Substitutions in a nanobody modelled against ArdR

The target was the bacterial antirestriction protein ArdR.

Target sequence: MQFKKKIADEFRQNERPDLKGGVVVIFENEVSGWMNELRDPQHWEPGCVAIDENNKMWLAVGGNPYDGAMEWRKIPEARIARK

Starting nanobody, numbered sequentially along the chain: EVQLVESGGGLVQAGGSLRLFCAASGFTISNKNMAWLRQAPGKRREWVALIFLFDITNYADSVKDRFTISRDNAKNTVSLQMNSLKPEDTAIYFCARWTPRRGLLWGQGTQVTVSS

No experiment stands behind the structures or binding outcomes described here; all are predictions.

Given W98L, the model expected greatly improved binding over the starting design. In CDR3, W98 had rested on target P65, whereas leucine reached both P65 and F27. Binder R102 gained a hydrogen bond to the target P65 backbone, and binder N33 lost its backbone hydrogen bond to target E28. The smaller, branched side chain probably fitted better between the two target rings. This variant became the parent.

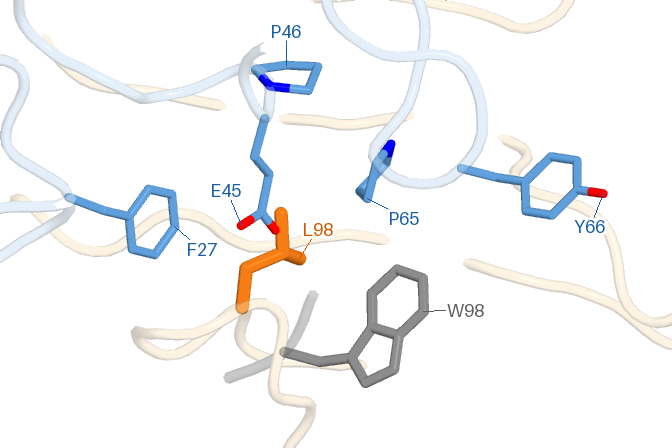
W98L beside target F27, E45, P46, P65 and Y66, with the old side chain gray, the new one orange and target residues blue. In every panel, a dashed line is a polar contact in that particular model; the text goes by what most predictions agree on, which may be fewer bonds.

The complex bearing K32H was predicted to be looser than that of the parent. In CDR1, K32 had lain against target E28. Histidine hydrogen-bonded to that glutamate, as did binder N33, but binder R97 lost its salt bridge to it. Binder L98 and P100 also left target P65 and F27, respectively. The new hydrogen bonds apparently did not repay these losses, and K32 was retained.

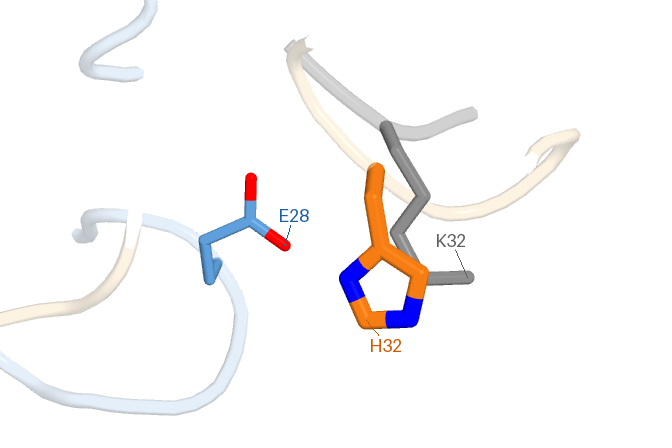
K32H beside target E28.

With N33I, the modelled hold of the binder on the target loosened sharply. Isoleucine kept this CDR1 position against target F27 and added G47, while binder L50 lost contact with target P65. These modest differences did not explain so large a penalty, although the site may need a small polar side chain. The change was discarded.

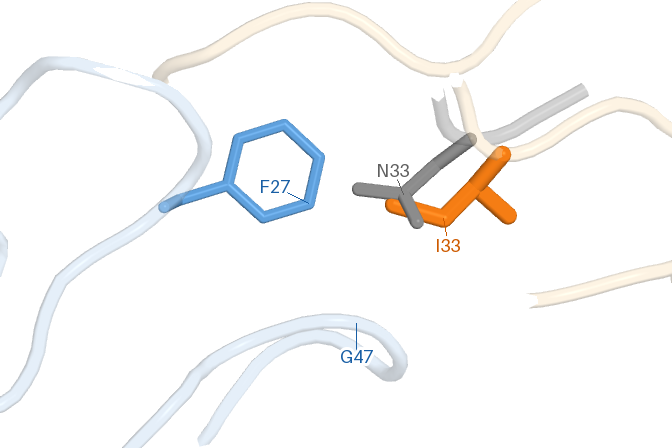
N33I beside target F27 and G47.

With F52I/L54 in place of the CDR2 phenylalanines (F52I/F54L), the binder was predicted to bind more avidly. I52 kept the contacts of F52 with target P46 and G47 and added L59 and V61. L54 retained target I75 but gave up M1 and R79. Nearby, binder L50, L53 and I56 gained target N64, L59 and V61, respectively. Smaller aliphatic residues may have let the loop settle against the hydrophobic target strand, though neither change was tested alone. Both were carried forward.

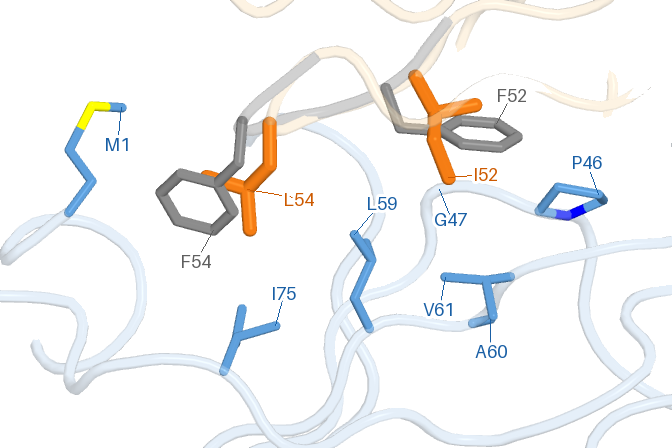
F52I/F54L beside target M1, P46, G47, L59, V61 and I75.

Given L50T, the model expected essentially unaltered binding. L50 in CDR2 had contacted target N64 and P65, whereas threonine only grazed P65. Binder R102 gained a backbone hydrogen bond to target E45 and binder L104 met target Y66, while binder L98 and P100 lost target F27 and E28, respectively. The gains and losses may have cancelled. The parent kept L50.

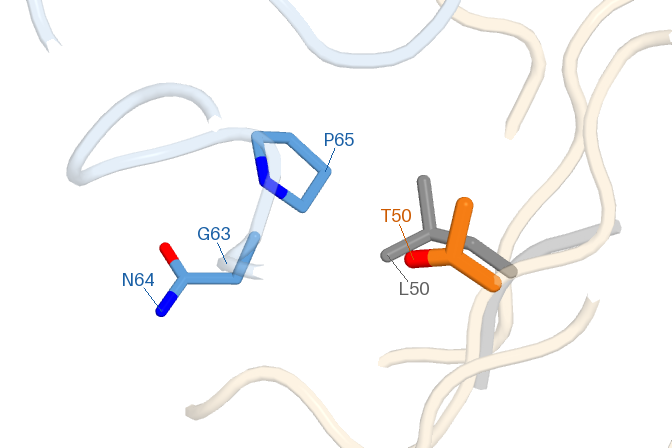
L50T beside target G63, N64 and P65.

The complex bearing I52M/L54A was computed to be much looser than that of the parent. Methionine retained target P46, G47 and V61 but not L59, and alanine lost I75 without finding another lasting partner. Binder I56 moved from target V61 to L59, binder L50 left target N64 and P65, and binder N33 gained hydrogen bonds to target E28. Poorer hydrophobic coverage by CDR2 was a plausible cause, but could not be assigned to either change. Neither was kept.

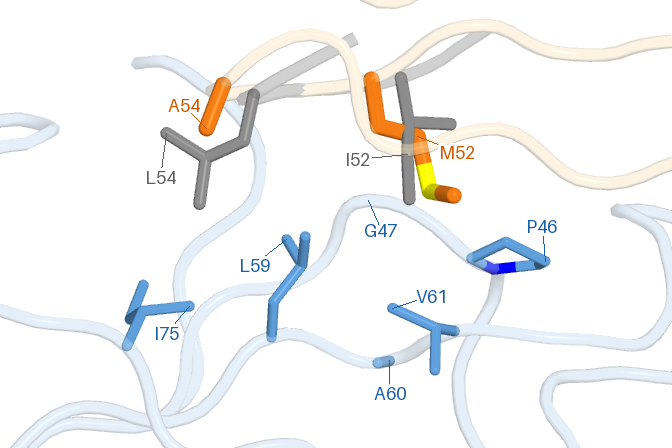
I52M/L54A beside target P46, G47, L59, V61 and I75.

With T99P, the predicted grip on the target weakened greatly. T99 in CDR3 had only brushed target F27, E28 and E45, and proline still skimmed F27 and E45. The binder shifted as a whole, however, and its W47, L50 and I52 lost target P65, N64 and V61, respectively. Proline restricts the backbone and lacks an amide hydrogen, so it may have reshaped the loop. The parent was retained.

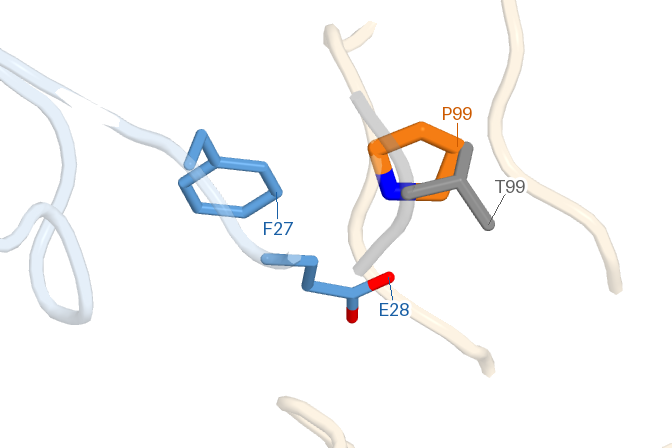
T99P beside target F27 and E28.

With T99A, the binder was expected to bind less avidly. Alanine likewise made only glancing contact with target F27 and E45, while binder L50 lost target N64 and binder P100 lost target E28. Together with the proline variant, this suggested that threonine supported the shape of CDR3, perhaps through its hydroxyl or its branching, despite offering little direct contact. T99 stayed.

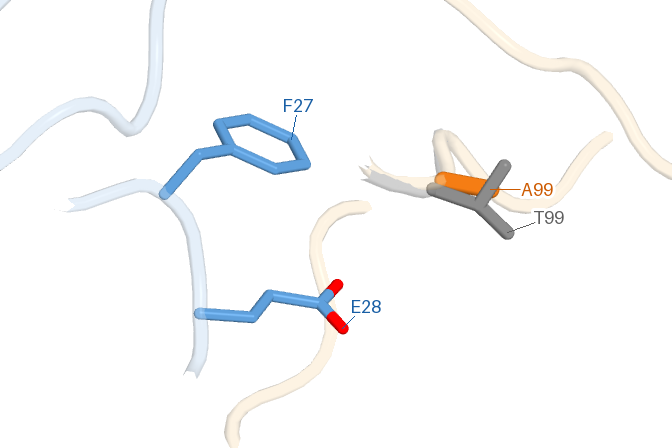
T99A beside target F27 and E28.

Given L98F, the model expected greatly diminished binding. Leucine had bridged target F27 and P65, whereas phenylalanine lay against P65 and Y66. Binder N33 gained a hydrogen bond to the target P46 backbone, but binder R102 lost one to the target H43 backbone and binder L50 left target N64. Like the original tryptophan, phenylalanine missed F27, suggesting that an aromatic ring fitted this site poorly. L98 was kept.

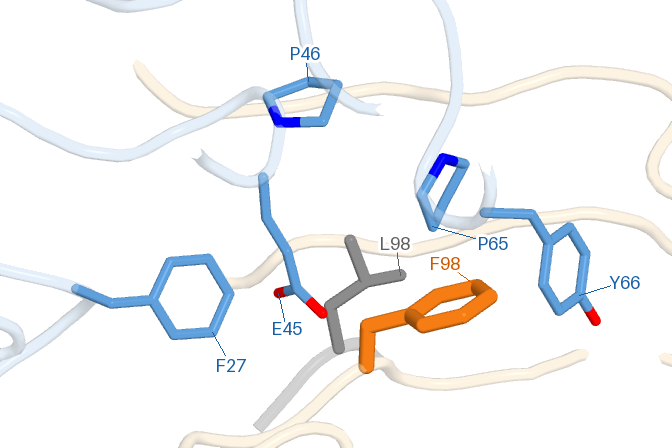
L98F beside target F27, E45, P46, P65 and Y66.

The complex bearing P100L was predicted to be far looser than that of the parent. In CDR3, proline had contacted target F27, E28 and E30; leucine exchanged E28 for S32. The salt bridge from binder R101 to target E30 disappeared and binder L50 left target N64 and P65, although binder R102 gained a backbone hydrogen bond to target E45. The rigid proline may have positioned the neighboring arginine, and it remained in the parent.

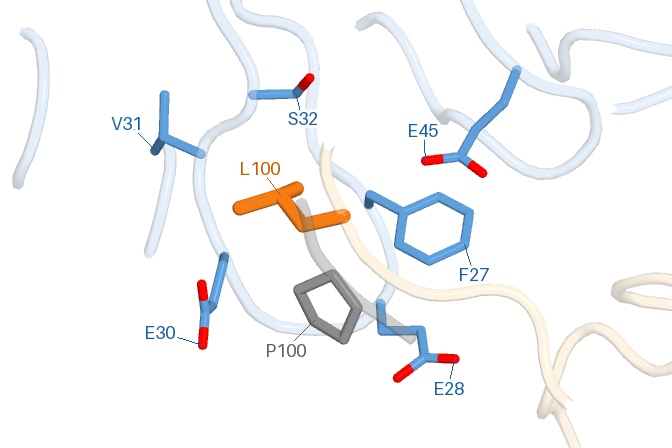
P100L beside target F27, E28, E30, V31, S32 and E45.

With N58F, the computed hold on the target tightened. This CDR2 asparagine had touched target G62 and hydrogen-bonded to the G63 backbone. Phenylalanine gave up that bond but spread across target P46, V61, G62 and G63. Glycines leave the backbone accessible to a flat ring, and the added nonpolar contact probably outweighed the lost hydrogen bond. This variant became the parent.

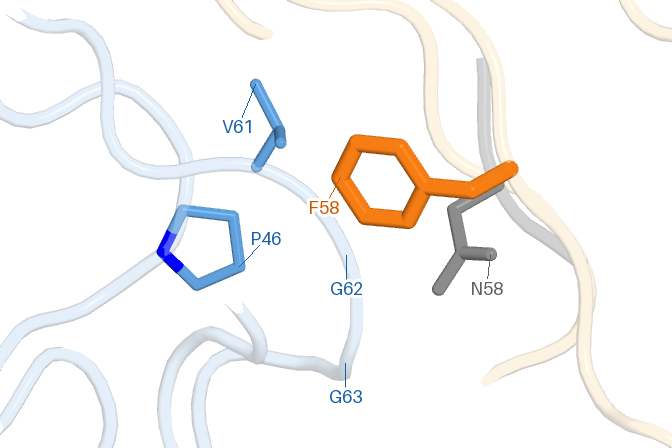
N58F beside target P46, V61, G62 and G63.

With R97Y, the binder was predicted to bind less avidly. The CDR3 arginine had formed a salt bridge with target E28, which tyrosine scarcely reached. Binder N33 gained a hydrogen bond to that glutamate, and binder R102 lost its bond to the target P65 backbone. As with K32H, neutral hydrogen bonding seemed a poor replacement for the charge pair. R97 was retained.

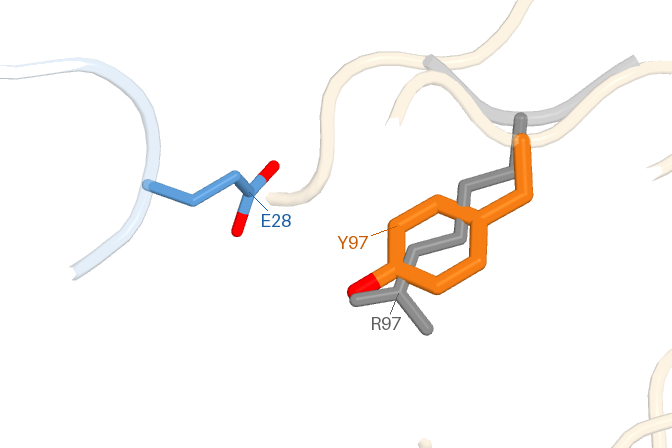
R97Y beside target E28.

Given L53R/L98M, the model expected severely diminished binding. In the parent, L53 of CDR2 had rested against target M1 and L59, and L98 against target F27 and P65. The variant could not be placed reliably on the target, so its contacts were unknown. A charge in a hydrophobic patch or the loss of leucine's shape could each have contributed. Both changes were dropped.

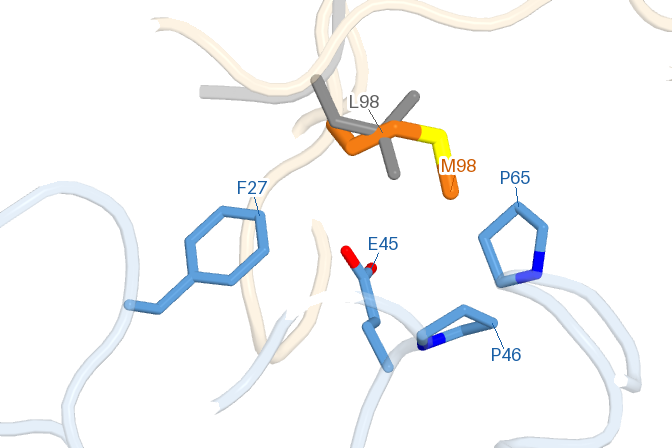
L98M beside target F27, E45, P46 and P65.

The complex bearing I56W was modelled as looser than that of the parent. Isoleucine in CDR2 had touched target V61, and tryptophan extended this to L59 and R73. However, binder F58 lost target P46 and G63, and binder L50 lost target P65. The bulky indole apparently made its contacts at the expense of its neighbors, and I56 was kept.

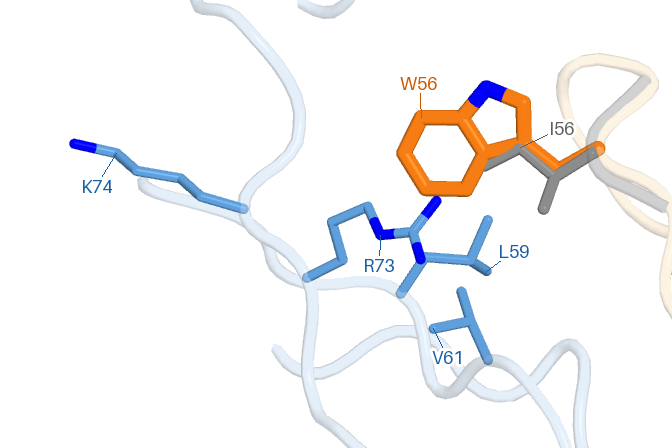
I56W beside target L59, V61, R73 and K74.

With L54V/L98R, the predicted hold on the target loosened drastically. L54 had contacted target M1 and I75, and L98 target F27 and P65, but no dependable arrangement emerged for the variant complex. Arginine may have been ill suited to the space between nonpolar rings, and valine may have been too short; their effects could not be separated. The parent stood.

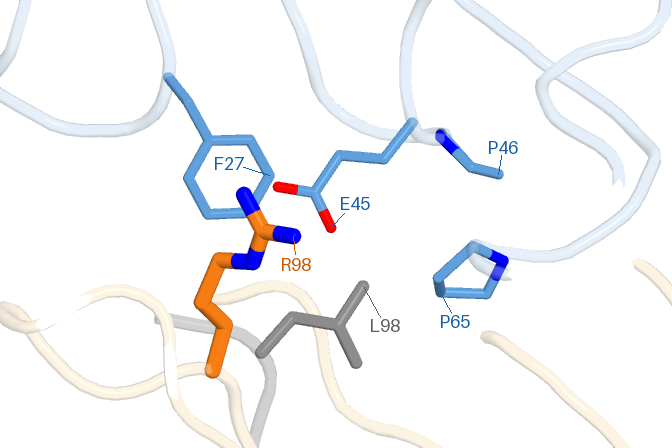
L98R, with the variant laid onto the parent's pose, beside target F27, E45, P46 and P65.

With I52Y/F58Y, the binder was expected to bind much less avidly. Y52 kept the contacts of isoleucine and added a hydrogen bond to the target G62 backbone, whereas Y58 retained target V61 and G62 but lost P46 and G63. Binder L53 moved from target L59 to V49, binder I56 gained target L59, and binder T57 formed a backbone hydrogen bond to target R73. Binder L50 and L54 lost target P65 and I75, respectively. The larger, more polar pair probably disturbed the fit of CDR2 and was not adopted.

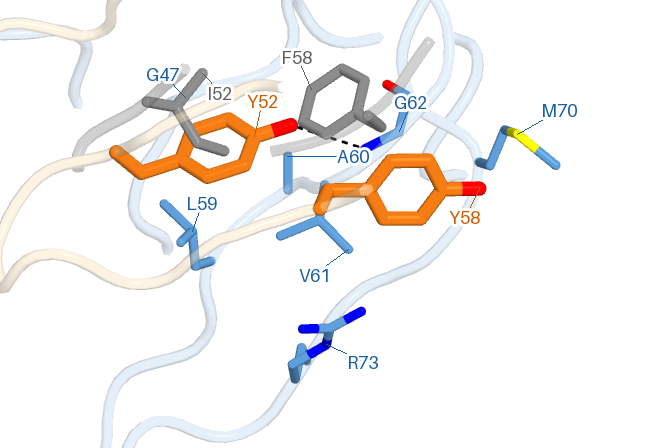
I52Y/F58Y beside target G47, L59, V61, G62 and R73.

The best design overall carried F52I/F54L/N58F/W98L and was predicted to bind far better than the starting nanobody, with a confidently modelled interface.

Final sequence: EVQLVESGGGLVQAGGSLRLFCAASGFTISNKNMAWLRQAPGKRREWVALIILLDITFYADSVKDRFTISRDNAKNTVSLQMNSLKPEDTAIYFCARLTPRRGLLWGQGTQVTVSS

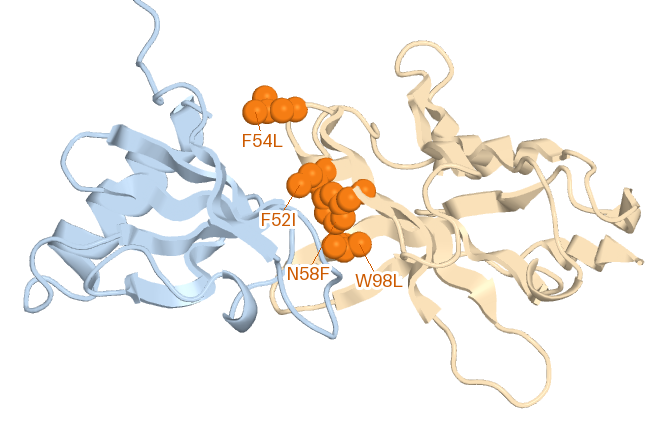
The final complex, with the target pale blue, the binder pale orange and the side chains that differ from the start as orange spheres.

The predictions favored a closely fitted hydrophobic surface flanked by positive charge. In CDR2, this meant medium-sized aliphatic residues (I52, L53, L54 and I56) over target M1, P46, G47, L59, V61 and I75, with the flat ring of binder F58 across target G62 and G63. In CDR3, they favored leucine over an aromatic residue at position 98, between target F27 and P65, and binder R97 and R101 paired with target E28 and E30. Binder T99 and P100 were best retained, probably for loop shape, as were K32 and N33 in CDR1, whereas position 50 tolerated threonine. The predictions disfavored extra bulk at binder position 56, paired changes that brought arginine or tyrosine into the hydrophobic sites, and new contacts gained at the cost of a salt bridge.